# Nanobody substitutions against GrlR

The target is the type III secretion system negative regulator GrlR from an unclassified Bosea.

Target sequence: MSVQAGTYRASFMTPLGAGTGVIVIQEGKARGGDSAMMYVGTYEEDDSSISAILTVTRHSNTPGIQSVFGVDNITAQFRGQVNGSLIELRGSSPQAPGIEMRATLTRLAD

Starting nanobody, numbered sequentially rather than by an antibody scheme: QVQLVESGGGLVQAEGSLRLSCLVSGDIGSLYILGWYRQAPGKQREFVARIDSDDVTYYADSVRGRFTISKDNSKKTLYLQMGSLQPEDTAVYYCRLLLVEMYWGQGTQVTVSS

Predicted structure:
């Protein structure tokens, strides 16, 4: 099953914290953000699997908001499974060694 | 500038084999996804196989067991070993690189005759 294009709520966590954002995915491109960070990248899918490369970059100096990777500019690789409108992902980066993100994307709109 | 150049296509008899190559020029860093797509006449471009920087591979059902994707980091080259070729495998084969942006090669023609 191909991943459905659309707007997704992203719920994510690492040992350093958790957060929620919005991401739009379409035609192999991903764009989104949260109150402090912007997400930009690409993805590729087959039947039920998805692979992605994203950058996470700080767009605002919001007091008390820190990256769940612990780094303001990071490129991370994600792998996961697509189940209808739900995408479950694991992410990591050599810029934050030993930290794994778990993320769940839930489709909100087209 | 990142560039992808495919080679190794050609005419081959059914049940034959070919190895495609894709030379990756430029610095692509340590996180990337490389893959092969193909487009037959009158059809949409379709996924064939991909390999990530950790050597995890994925295959389309139509080629699983017949094709093998691999890479040689020292030569900056992606490969597709194609075996048990059938006329239905006739297509232009494209190399694809995913970083923050997407990059495509210009394609190499594979023609499988009966």
């Amino acid at each position: 099953m191909s991943v459905q294009a659309g707007t997704y709520r992203a719920s994510f966590m690492t040992p350093l914290g958790a957060g929620t954002g919005v991401i739009v995915i379409q035609e192999g491109k991903a764009r989104g953000g949260d109150s402090a960070m912007m997400y930009v990248g690409t993805y590729e899918e087959d039947d039920s699997s998805i692979s992605a490369i994203l950058t996470v970059t700080r767009h605002s100096n919001t007091p008390g908001i820190q990256s769940v990777f612990g780094v303001d500019n990071i490129t991370a690789q994600f792998r996961g499974q697509v189940n209808g409108s739900l995408i479950e992902l694991r992410g990591s980066s050599p810029q934050a060694p030993g930290i794994e993100m778990r993320a769940t994307l839930t489709r909100l709109a087209d | 500038q990142v560039q992808l150049v495919e080679s190794g296509g050609g005419l081959v008899q059914a049940e034959g084999s070919l190895r495609l190559s894709c030379l990756v020029s430029g610095d692509i860093g340590s996180l990337y996804i490389l893959g092969w797509y193909r487009q037959a006449p009158g059809k949409q471009r379709e996924f064939v196989a991909r390999i990530d920087s950790d050597d995890v591979t994925y295959y389309a059902d139509s080629v699983r067991g017949r094709f093998t994707i691999s890479k040689d980091n020292s030569k900056k080259t992606l490969y597709l070993q194609m075996g048990s070729l059938q006329p239905e495998d006739t297509a232009v084969y494209y190399c694809r690189l995913l970083l923050v942006e997407m990059y495509w090669g210009q394609g190499t023609q594979v023609t499988v005759s009966s």

All structures and binding effects described here are inferred by computation, not measured.

## CDR3 and the strands it faces

Binder L98, in CDR3, lies against target Y43 and E44. What does L98N do?

Result: Predicted affinity rises sharply, and this mutant becomes the reference, the design on which substitutions are made and judged. N98 hydrogen-bonds to target T42 and the Y43 backbone, and binder R96 now bonds to that backbone too. The amide probably satisfies polar groups that leucine can only cover.

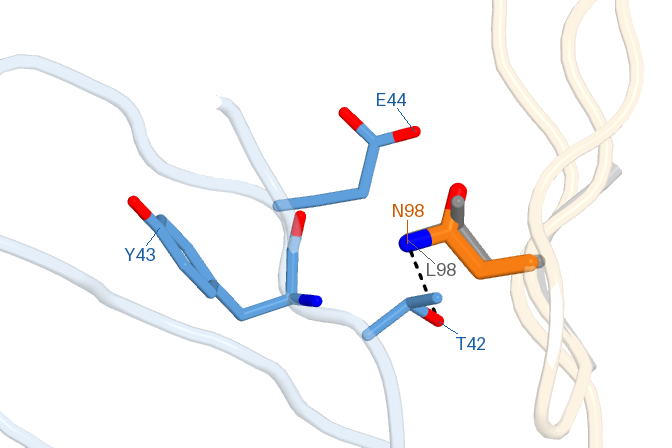
L98N, with the old side chain gray, the new one orange, and target T42, Y43 and E44 blue. Dashes in these pictures mark polar contacts in a single prediction; the text follows the consensus of the predictions, so the two can differ.

Binder L99 makes a backbone hydrogen bond to target T42, while M102 touches target G28 and K29. How do L99D and M102K fare together?

Result: The pair is computed to be strongly unfavorable. No reliable binding pose emerges. Burying new charges may be costly, but neither substitution can be singled out.

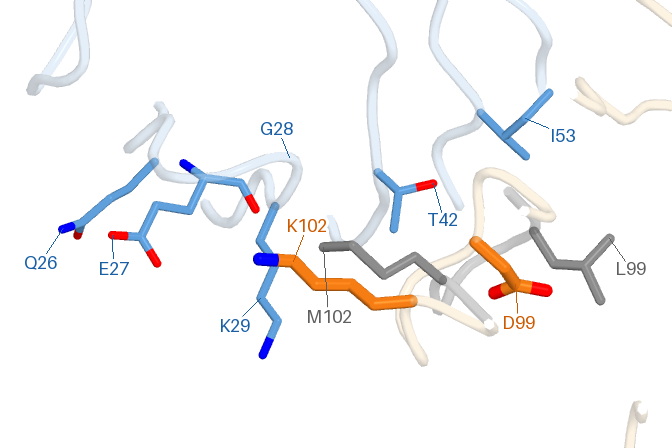
L99D and M102K laid onto the reference pose, near target G28, K29, T42 and I53.

Binder V100 only grazes target V40, G41, T42, I53 and T55. What follows from V100W?

Result: Predicted affinity falls. Tryptophan rests against target T55, so the contacts alone do not explain the loss.

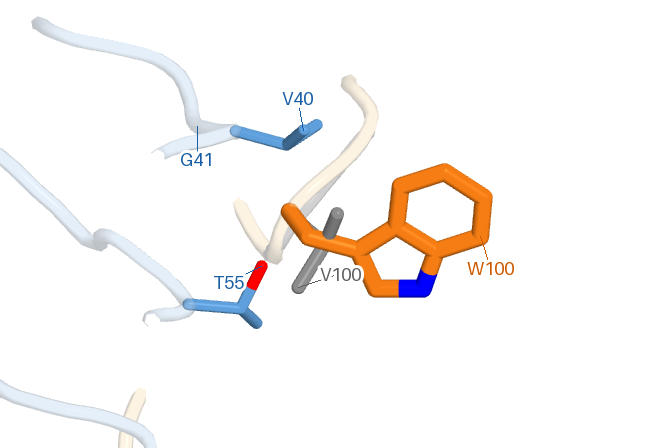
V100W beside target V40, G41 and T55.

## The surface from target E44 to Q77

Binder I33, in CDR1, contacts target E44, S51, A52 and I53. What is the effect of I33F?

Result: The predicted effect is negative. F33 additionally reaches target Q77, and other contacts appear, but binder R50 loses its salt bridge to target D46, and framework residues Y37 and F47 lose packing. The larger ring may shift how the nanobody sits.

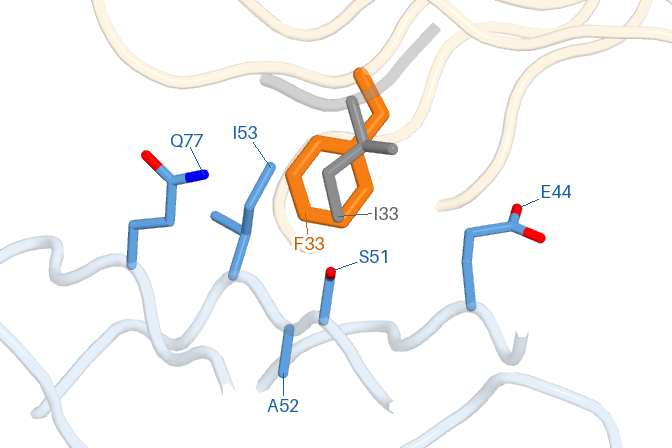
I33F among target E44, S51, A52, I53 and Q77.

Binder N98 hydrogen-bonds to target T42 and the Y43 backbone. How does N98Y compare?

Result: Predicted affinity falls steeply. The mutant cannot be placed with confidence, suggesting that this site suits a compact polar group better than either leucine or a bulky ring.

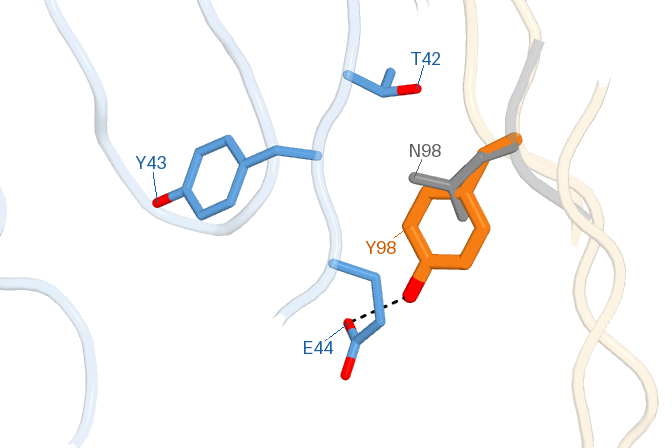
N98Y with target T42, Y43 and E44.

Binder S53, in CDR2, makes only glancing contact with target Q77. What happens with S53D?

Result: The substitution is computed to be unfavorable. Contact stays marginal and offers no explanation, though a third negative charge between binder D52 and D54 may be costly.

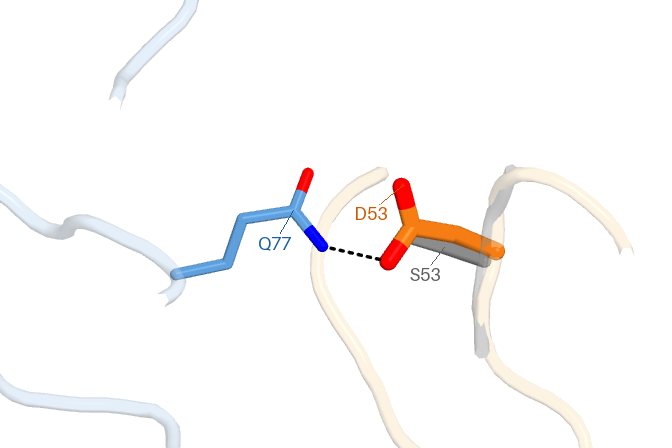
S53D next to target Q77.

Binder Y32 brushes target I53 and Q77. Binder R96, in CDR3, forms a salt bridge with target E44 and bonds to the Y43 backbone. What do Y32H and R96Y do together?

Result: The predicted effect is strongly negative. No dependable pose is found. Losing the salt bridge is a plausible cause, although the histidine may contribute.

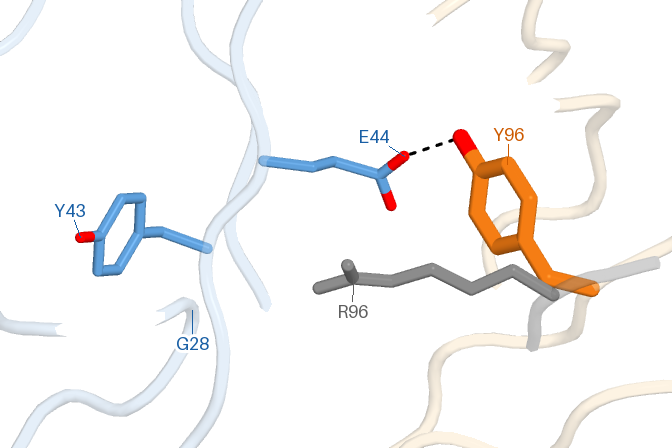
R96Y near target G28, Y43 and E44.

Binder R96 pairs with target E44 in the reference. What about R96E alone?

Result: Predicted affinity drops far below the reference. The pose is uncertain, probably because attraction to target E44 becomes repulsion.

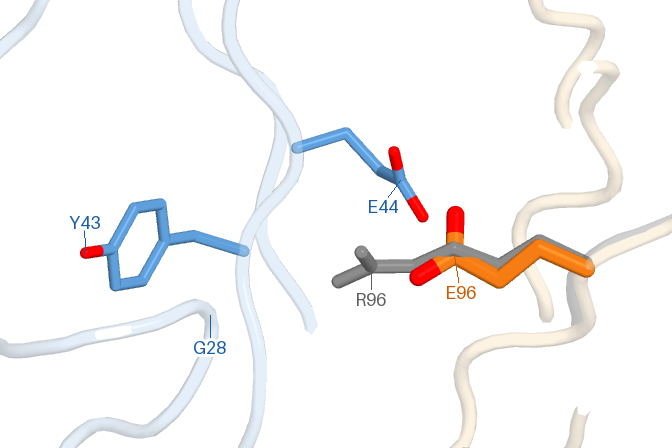
R96E near target G28, Y43 and E44.

Binder Y32, in CDR1, sits at the fringe of target I53 and Q77. How does Y32R fare?

Result: The predicted effect is negative. Arginine stays equally peripheral. Target Q77 gains contacts with binder D52, S53 and D54 but loses its packing with L31, an exchange that does not clearly explain the outcome.

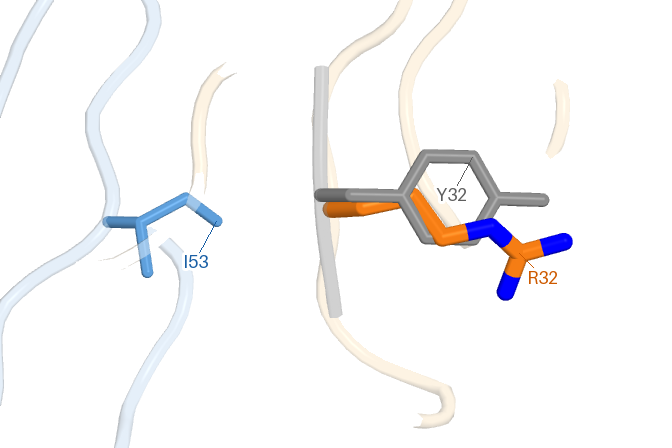
Y32R beside target I53.

## Target charges E44, D46 and R79

Binder R50, in CDR2, forms a salt bridge with target D46, hydrogen-bonds to S51 and lies against E44 and E45. What does R50K do?

Result: It is computed to be highly unfavorable, and no convincing pose remains. Lysine keeps the charge, so arginine's reach and its broad hydrogen-bonding tip probably matter here.

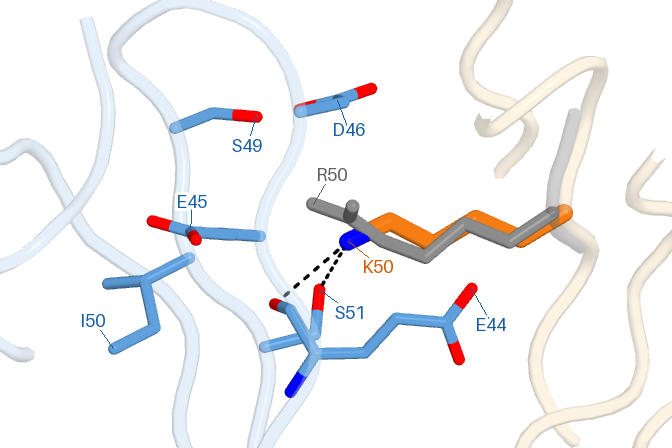
R50K with target E44, E45, D46 and S51.

Binder R96 engages both target E44 and the Y43 backbone. What comes of R96F?

Result: Predicted affinity falls. The ring still touches target E44, but the salt bridge is gone, and neither F96 nor binder N98 bonds to the Y43 backbone. N98 bonds to E44 instead, apparently without making up the loss.

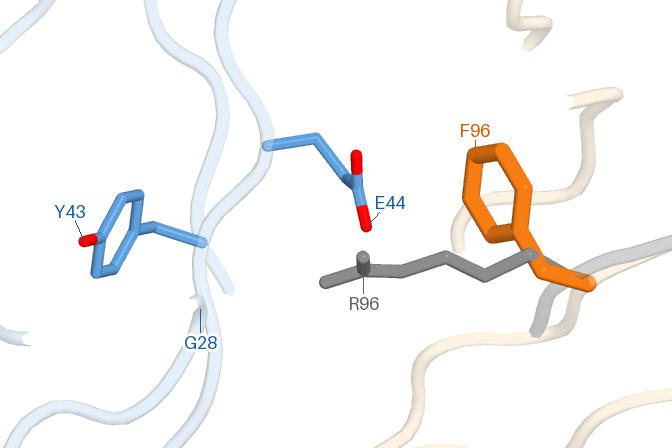
R96F near target G28, Y43 and E44.

Binder I33 touches target E44 and S51 through I53, and binder D52 forms a salt bridge with target R79. How do I33F and D52Y act together?

Result: Predicted affinity falls sharply, with no trustworthy pose. I33F alone is milder, so replacing a partner of R79 with a bulky, neutral ring probably adds to the cost.

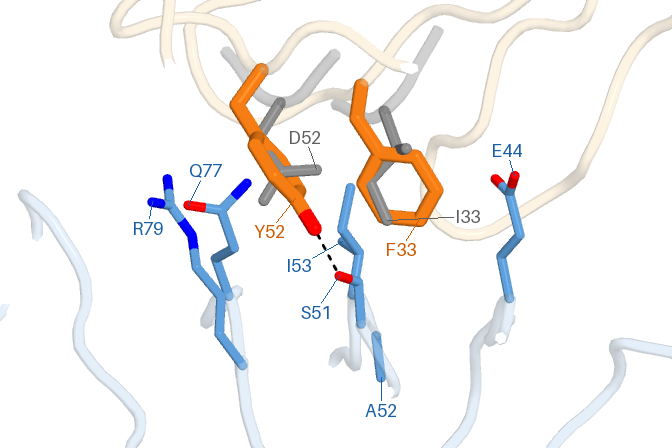
I33F and D52Y with target E44, S51, I53, Q77 and R79.

Binder D54 also pairs with target R79. What if I33F, at the contact with target S51 through I53, comes with D54I?

Result: This mutant is computed to be much less favorable than the reference. Its placement is unresolved. Comparison with I33F alone suggests that this aspartate matters too.

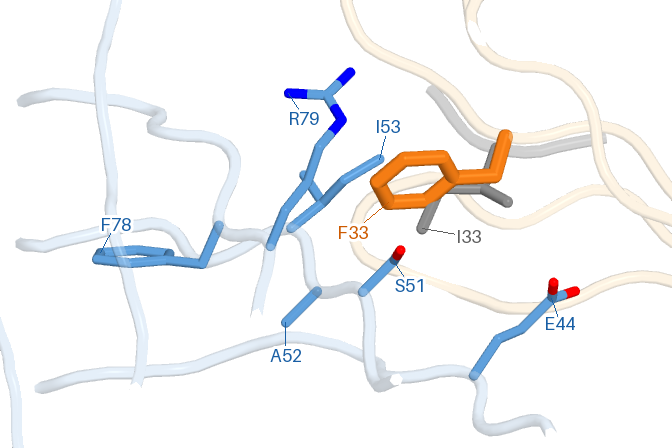
I33F with target E44, S51, A52, I53 and R79.

## Contacts around target T42, I53 and R79

Binder L99 bonds through its backbone to target T42, while binder I33 lies against target E44 and S51 through I53. What do I33F and L99I give?

Result: The predicted effect is negative. I99 keeps the backbone bond, and F33 again reaches target Q77. The same contacts are lost as with I33F alone, which points to phenylalanine as the likely cause.

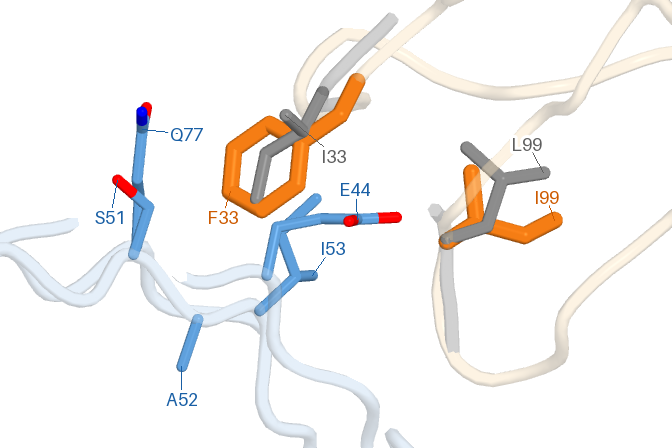
I33F and L99I with target E44, S51, A52, I53 and Q77.

Binder L99 meets target T42 through its main chain. What does L99T do on its own?

Result: Predicted affinity rises, and L99T joins N98L's reverse, L98N, in the reference. The backbone bond persists, binder D54 gains a hydrogen bond to target Q77, and binder I33 loses contact with target E44. A small, neutral, polar side chain may suit this loop, though the contacts do not settle why.

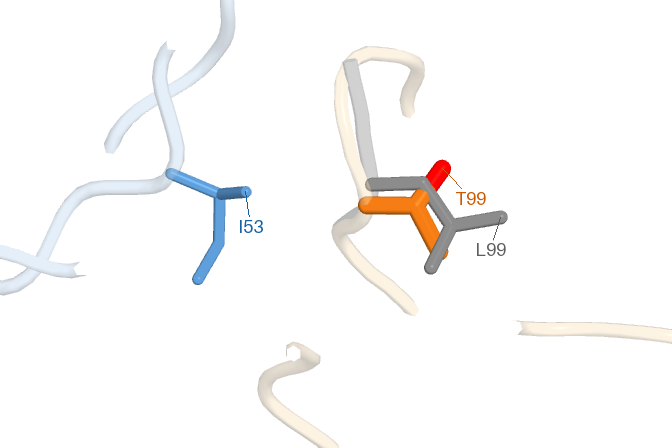
L99T near target I53.

Binder Y58, in CDR2, rests on target S49, and binder R96 engages target Y43 and E44. How do Y58W and R96K fare together?

Result: The pair is computed to be favorable, and both enter the reference. W58 lies against target R79, which loses contact with binder V56. K96 keeps the E44 salt bridge without the Y43 bond, and binder I33 regains E44. Tryptophan's broad face may suit arginine, but the credit cannot be divided between the substitutions.

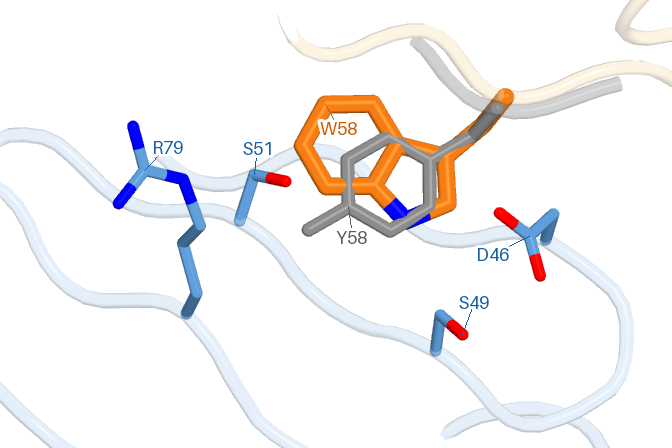
Y58W among target D46, S49, S51 and R79.

Binder Y32 now only skims target I53. What is the effect of Y32W?

Result: Predicted affinity is essentially unchanged, and the reference keeps Y32. Binder D54 gains packing with target R79, but the tryptophan remains peripheral, probably too far out to contribute.

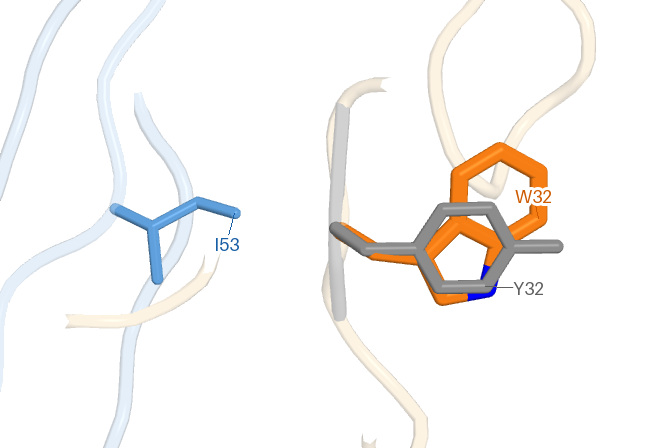
Y32W beside target I53.

## The whole interface

The best design carries Y58W, R96K, L98N and L99T. Its predicted affinity is far above that of the starting nanobody, and its interface is modelled with confidence.

Final sequence: QVQLVESGGGLVQAEGSLRLSCLVSGDIGSLYILGWYRQAPGKQREFVARIDSDDVTWYADSVRGRFTISKDNSKKTLYLQMGSLQPEDTAVYYCKLNTVEMYWGQGTQVTVSS

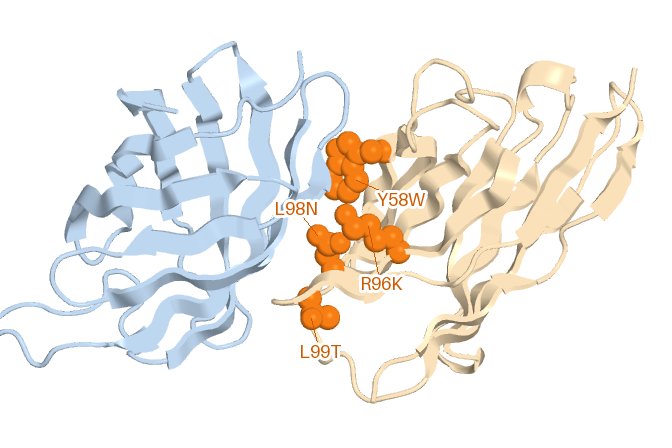
The final complex, with the target pale blue, the binder pale orange and the substituted side chains as orange spheres.

Along target T42 to E44, the predictions favor a compact hydrogen-bonding asparagine at binder position 98, threonine at 99 and a positive charge at 96. They favor arginine specifically at binder position 50, facing target D46 and S51. Target R79 appears best served by aspartates at binder positions 52 and 54, possibly helped by tryptophan at 58. Binder L31 and I33 supply aliphatic packing around target I53, while framework Y37 and F47 meet target E44 and D46.

The predictions disfavor aromatic rings at binder positions 33, 96, 98 and 100, negative charge at 53 or 96, arginine at 32, and the combination of aspartate at 99 with lysine at 102.